# Fitting a nanobody to a BrnT family toxin

A tryptophan on a β-strand marks this site on a BrnT family toxin from Pseudomonadota, a surface it shares with two phenylalanines and several charged residues.

Target sequence: MKDEANKAKHGLPLDLGSEVFDGPFIEEQDDRKDYGETRFVATGPVASLADRICVVVYTWRDAKRRLISFRKANDEEIARYRNSHP

Starting nanobody: QVQLQESGGGLVQPGGSLRLSCAASGFTFSNYHMYWVRQAPEKGLEWVSTINANGGSMYYKDSVKGRFTVSRDNAKNTLYLQMNSLKPEDAAQYYCARDLPREEGPGNLLYRGQGTQVTVSS

Modelled complex:
Amino acid sequence: MKDEANKAKHGLPLDLGSEVFDGPFIEEQDDRKDYGETRFVATGPVASLADRICVVVYTWRDAKRRLISFRKANDEEIARYRNSHP
Amino acid sequence: QVQLQESGGGLVQPGGSLRLSCAASGFTFSNYHMYWVRQAPEKGLEWVSTINANGGSMYYKDSVKGRFTVSRDNAKNTLYLQMNSLKPEDAAQYYCARDLPREEGPGNLLYRGQGTQVTVSS
């Protein structure tokens, strides 16, 4: 269900977003609005996509990440990642 | 292999303070974001705090913001949690954690230590 929605919106299955956490990534708290939960935005390479820089949004459910959305990073996001990881 | 050893727990009264430590070895500590998680008797394991690899960004569960401070010393491979104004609901076994490789479960955290017990009672 969530994979189908993410694939419809972004062209990628949601569960692929977990690969962001397999390597170096940057993250920040997503405080753009009150979601009723603490959300994070993580940016990093995804090995299954030839190390393409991607963005995953998640929240903590207990001690596990529950993924909310997953997409390829735009140019500004790629630049921000690369400035952190030369 | 990867080792994470927690210490610094104990028994305190409400309003008291404790400083937890986590000694890390078997990996390049400065390359990893680090996390504190806790497990209370009637709750599952829950995320408490994150600190980025370089120590520049710290995030907290809402219920501990302003009371807990996470920090790290990358030269000593040590993670800390300063806990002030402790409340009974903070009583738990506390674990430090790092990210796991994907084959051990997507988005999972690595726990290797026994944890350290924090008990808060009047």

All structures and binding effects described here come from computation, not measurement. Each design mutates the current lead, the best binder up to that point.

## CDR1 and CDR3 around the target's Asp22 and Arg65

What comes of histidine in place of Tyr35 together with glycine in place of Arg102?

Prediction: The pair is expected to hurt greatly. In the starting binder, Tyr35 rests against target Trp60 and hydrogen-bonds to target Arg65, while Arg102 contacts target Asp22. The variant cannot be placed reliably, and neither mutation can be blamed alone.

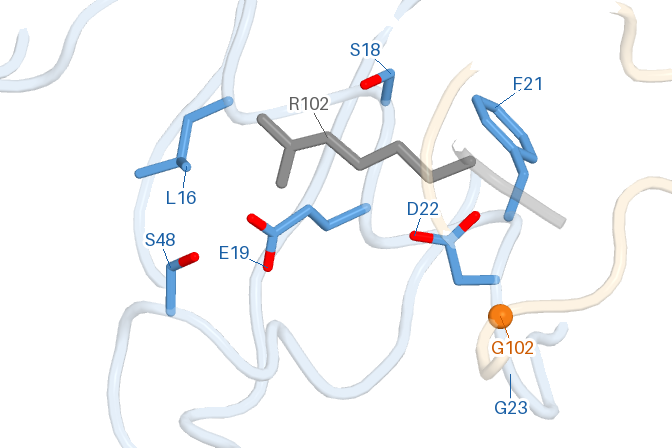
Glycine in place of Arg102, overlaid on the earlier pose near target Glu19 and Asp22, with the old side chain gray, the new residue orange and the target blue. In every panel, a dashed line is a polar contact in that particular model; only those that persist from model to model count as bonds in the text.

What about arginine in place of Pro101?

Prediction: This is expected to help, and it becomes the current lead. Proline only grazes target Asp22, and arginine makes no lasting contact. The binder's Asp99 now meets target Phe25, so the benefit may come indirectly through loop shape.

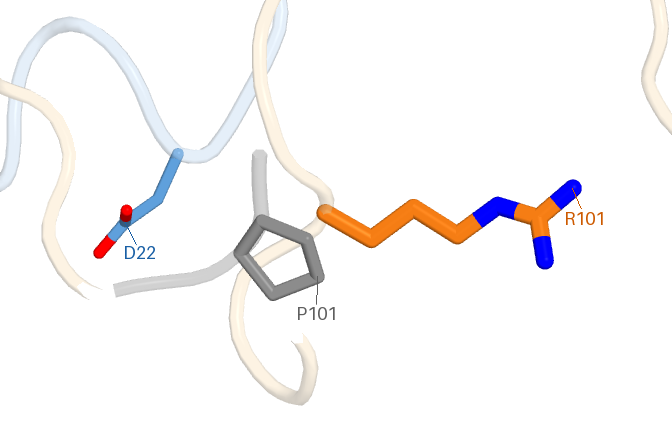
Arginine in place of Pro101, with target Asp22.

How does aspartate in place of Asn108 fare?

Prediction: Little change is expected, and the lead stays. Asparagine pairs backbone to backbone with target Arg65; aspartate forms a salt bridge with that arginine and touches target Lys64. Among other shifts, the binder's Val37 and Leu45 stop packing against target Ala63, so gains and losses may cancel.

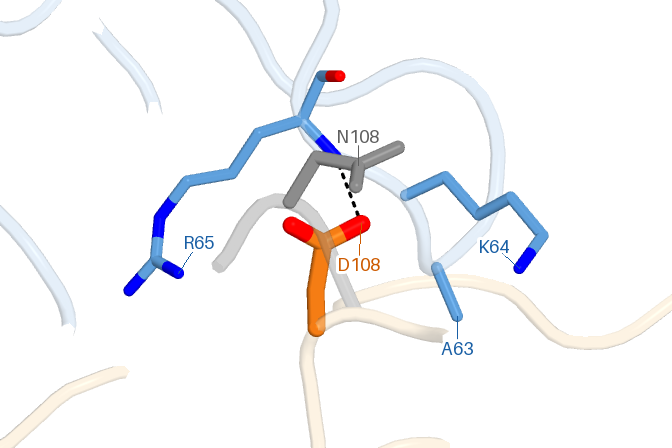
Aspartate in place of Asn108, with target Ala63, Lys64 and Arg65.

What does lysine in place of Arg102 do?

Prediction: It is expected to be neutral and is not kept. Lysine still lies against target Asp22 but lacks arginine's salt bridge to it, suggesting that the bridge is dispensable.

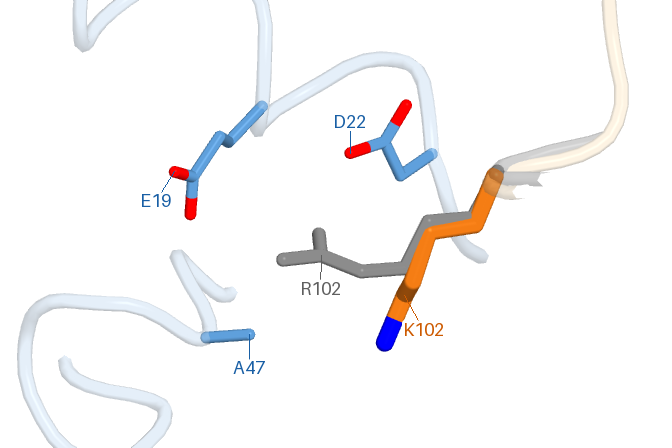
Lysine in place of Arg102, with target Glu19 and Asp22.

And glutamine in place of Arg102?

Prediction: Glutamine is expected to hurt. It too touches target Asp22 without a salt bridge, while the binder's Arg101 gains contact with target Gly23. These contacts do not explain the decline.

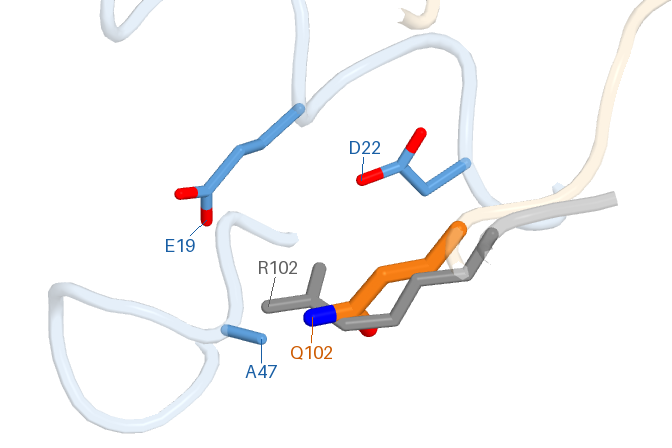
Glutamine in place of Arg102, with target Glu19 and Asp22.

What happens with phenylalanine in place of Leu109?

Prediction: This mutation is expected to hurt. Leucine sits against target Lys64, which the ring only brushes, and the binder's Gly107 and Asn108 lose their backbone hydrogen bonds to target Arg65. The bulkier side chain may displace the neighboring loop.

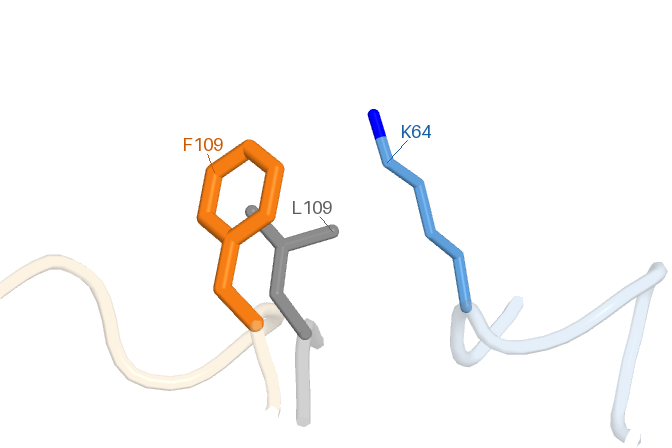
Phenylalanine in place of Leu109, with target Lys64.

How about alanine in place of Gly107?

Prediction: The added methyl group is expected to hurt. Alanine touches target Ser18, but binder positions 107 and 108 lose their backbone bonds to target Arg65. Glycine probably allows a shape or close approach that a side chain hinders.

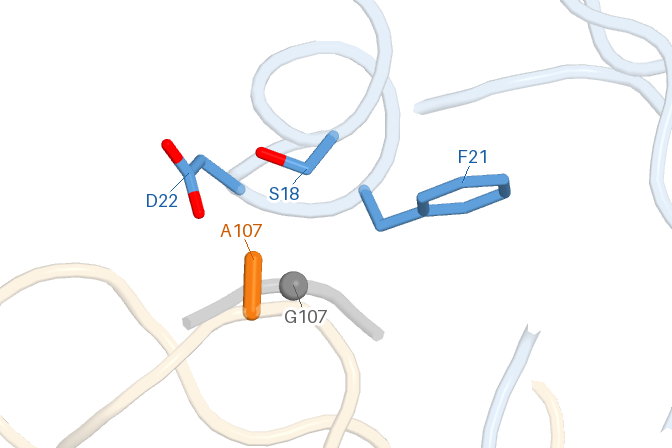
Alanine in place of Gly107, with target Ser18, Phe21 and Asp22.

What follows from isoleucine in place of Arg102?

Prediction: It is expected to hurt badly. Unlike arginine, isoleucine keeps no hold on target Asp22, and the backbone bonds from binder Gly107 and Asn108 to target Arg65 disappear. Branching close to the backbone may distort CDR3.

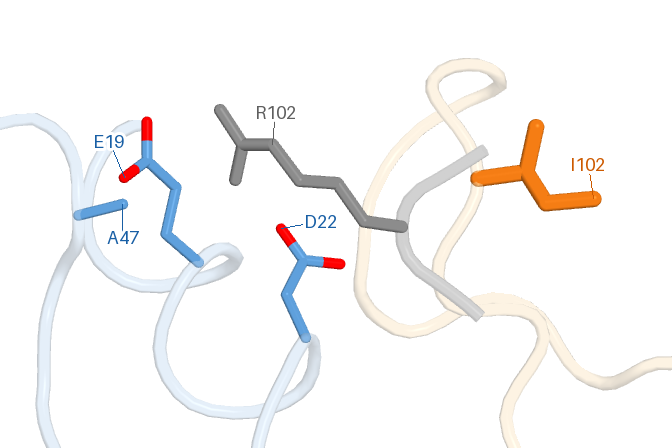
Isoleucine in place of Arg102, with target Glu19 and Asp22.

What if a design has aspartate in place of Tyr35 and histidine in place of Arg102?

Prediction: Together they are expected to hurt severely, and no dependable binding arrangement emerges. The design gives up the tyrosine that meets target Trp60 and Arg65 and the arginine that pairs with target Asp22; their separate costs are unknown.

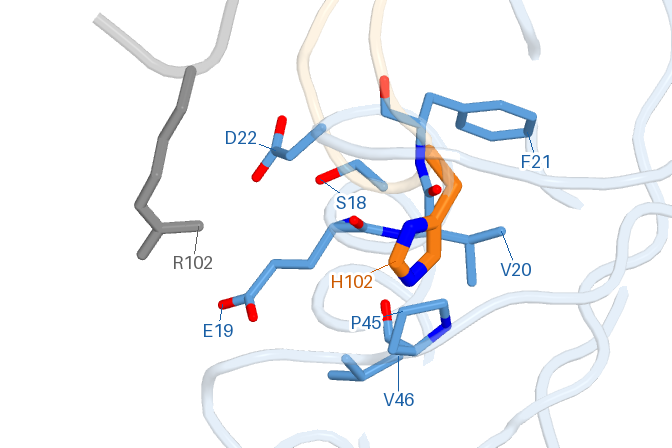
Histidine in place of Arg102, overlaid on the earlier pose near target Glu19 and Asp22.

How does proline in place of Arg102 compare?

Prediction: It is expected to make little difference, so the lead keeps arginine. Proline loses the salt bridge but stays against target Asp22. Positive charge therefore seems unnecessary here, and its absence cannot by itself explain the glutamine result.

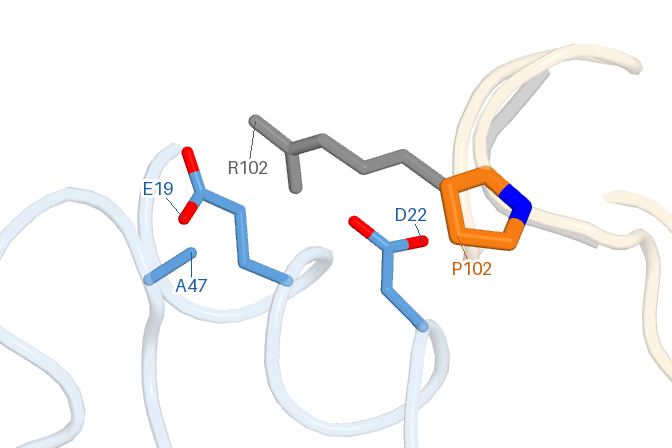
Proline in place of Arg102, with target Glu19 and Asp22.

## CDR1 at the target's Phe25, and the neighboring binder loops

What about tryptophan in place of His33 with glutamine in place of Asn108?

Prediction: This combination is expected to hurt greatly. In the current lead, His33 lies against target Phe25 and hydrogen-bonds to its backbone, while Asn108 engages target Arg65. Either larger side chain might crowd the interface, but the modelled complex is too uncertain to tell.

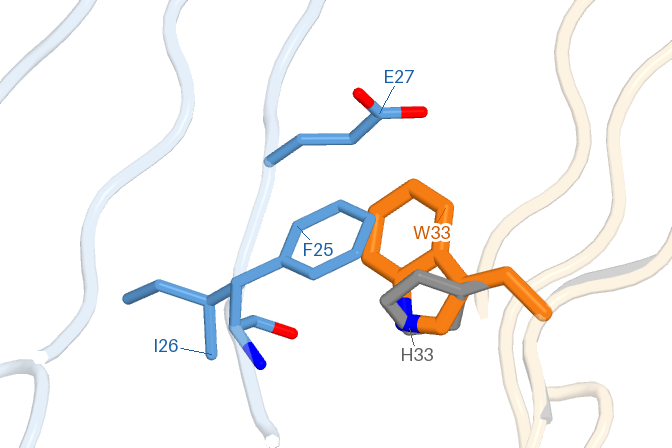
Tryptophan in place of His33, overlaid on the earlier pose near target Phe25, Ile26 and Glu27.

What does proline in place of Ala53 do?

Prediction: It is expected to help, and it joins Arg101 in the current lead. Neither residue at this CDR2 position keeps contact with the target, and the binder loses both His33's hydrogen bond and Arg102's salt bridge. Proline may stiffen the loop, but the contacts leave the gain unexplained.

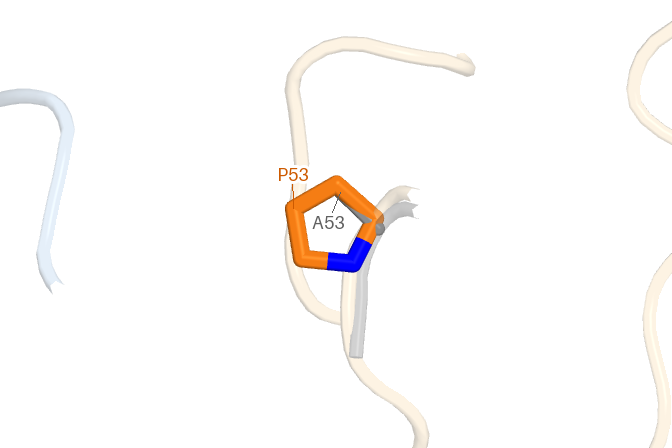
Proline in place of Ala53, with no target residue near enough to draw.

And asparagine in place of His33?

Prediction: Asparagine is expected to hurt, although the binder's Arg102 regains its salt bridge to target Asp22. Both side chains touch target Phe25, but histidine's ring may cover it better than a small amide does.

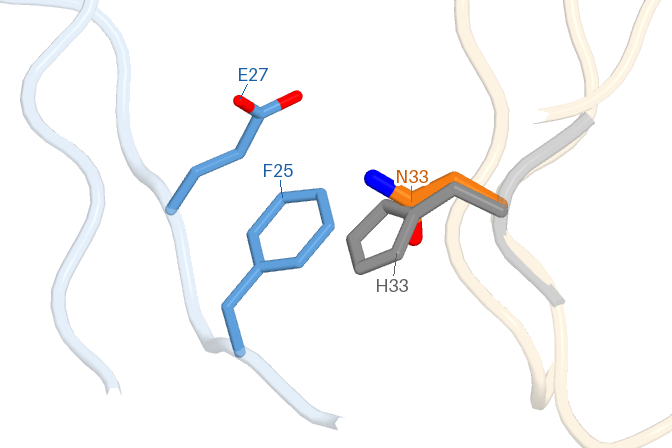
Asparagine in place of His33, with target Phe25 and Glu27.

## From the target's helix to its Lys64 and Arg65

What comes of tyrosine in place of Gly105 with aspartate in place of Asn108?

Prediction: The pair is expected to help, and both enter the current lead. Position 108 trades contact with target Arg65 for a salt bridge to target Lys64, and tyrosine skims target Asp22 where glycine has no steady partner. Among other changes, the binder's Arg101 reaches target Gly23 and its Pro106 reaches target Ser18. Aspartate alone is neutral in an earlier lead and tyrosine is never tried alone, so the credit belongs to the pair.

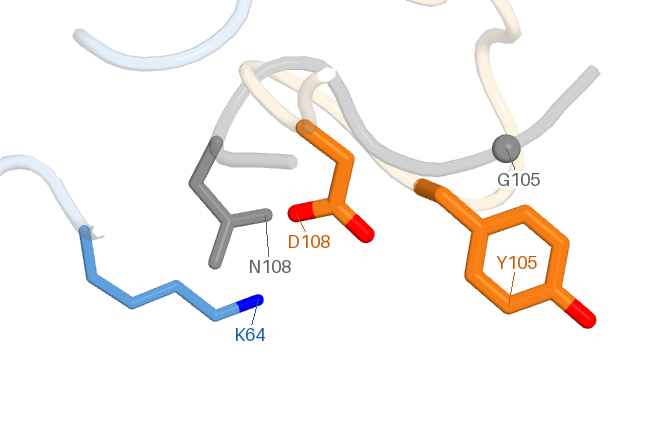
Tyrosine in place of Gly105 and aspartate in place of Asn108, with target Lys64 and the old binder overlaid on the new pose.

What happens with phenylalanine in place of Tyr35 and valine in place of Asp99?

Prediction: These are expected to hurt severely, leaving no trustworthy model of the complex. They remove the hydroxyl that hydrogen-bonds to target Arg65 and the carboxylate that forms a salt bridge with it. That arginine plausibly needs polar partners, though the two losses cannot be separated.

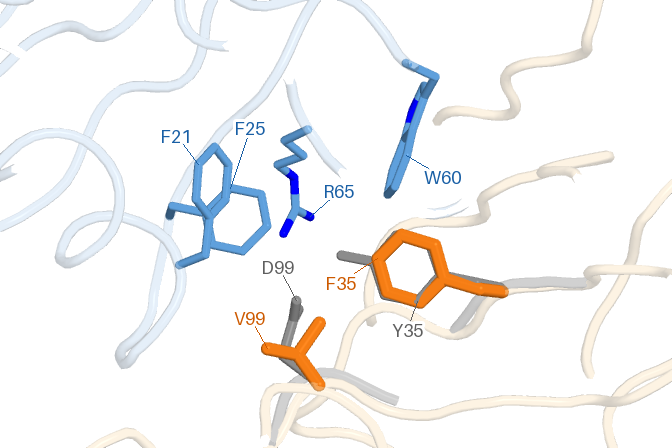
Phenylalanine in place of Tyr35 and valine in place of Asp99, overlaid on the earlier pose near target Trp60 and Arg65.

How does tyrosine in place of Gly107 fare?

Prediction: It is expected to hurt greatly. Glycine's backbone hydrogen-bonds to target Ser18, Asp22 and Arg65, whereas tyrosine holds none of them, and the binder's Asp108 loses its salt bridge. As with alanine, this turn seems to have little room for a side chain.

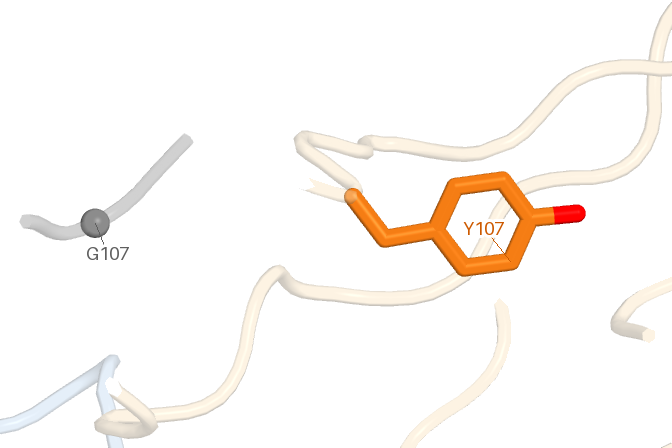
Tyrosine in place of Gly107, with the old binder overlaid on the new pose and no target residue near enough to draw.

What about arginine in place of Pro106?

Prediction: The mutation is expected to hurt. Arginine keeps proline's contacts with target Ser18 and Glu19 and adds salt bridges to target Glu19 and Asp22, but the binder's Gly107 loses its bond to the latter. Proline's rigidity may be worth more than the added charge pairs.

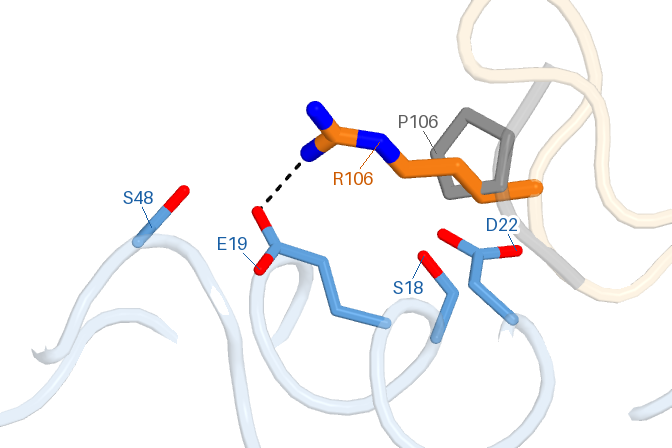
Arginine in place of Pro106, with target Ser18, Glu19 and Asp22.

## The whole interface

The best design carries Pro53, Arg101, Tyr105 and Asp108, and is predicted to be a far better binder than the start.

Final sequence: QVQLQESGGGLVQPGGSLRLSCAASGFTFSNYHMYWVRQAPEKGLEWVSTINPNGGSMYYKDSVKGRFTVSRDNAKNTLYLQMNSLKPEDAAQYYCARDLRREEYPGDLLYRGQGTQVTVSS

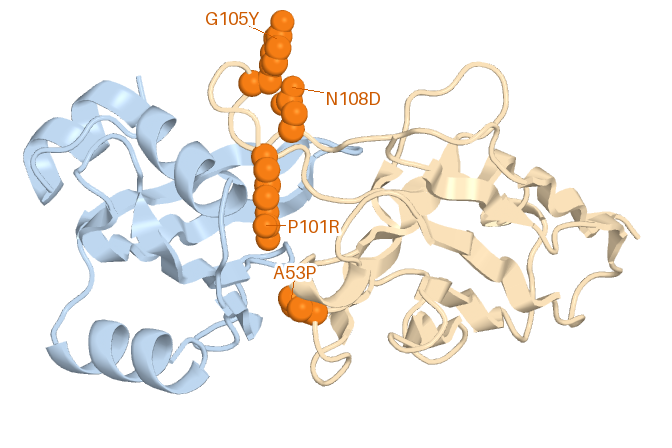
The final complex, with the target pale blue, the binder pale orange and the side chains that differ from the start as orange spheres.

The predictions favor a binder that meets the target's aromatic residues with rings and nonpolar side chains: Tyr35, Trp47 and Leu109 against target Trp60, Trp47 and Tyr59 against target Phe40, and His33 against target Phe25. The binder's Leu45 and Trp47 add backbone bonds to target Ala63 and Asp62. The target's positive charges get polar or acidic partners, with Tyr35 and Asp99 for target Arg65 and Asp108 for target Lys64.

In CDR3, the predictions favor Pro106 and Gly107 beside the target's helix and arginine at 101, while position 102 tolerates arginine, lysine or proline. In CDR2 they prefer proline at 53. They advise against a side chain at 107, phenylalanine at 109, isoleucine or glutamine at 102, asparagine at 33, and salt bridges gained at the expense of the loop's backbone bonds.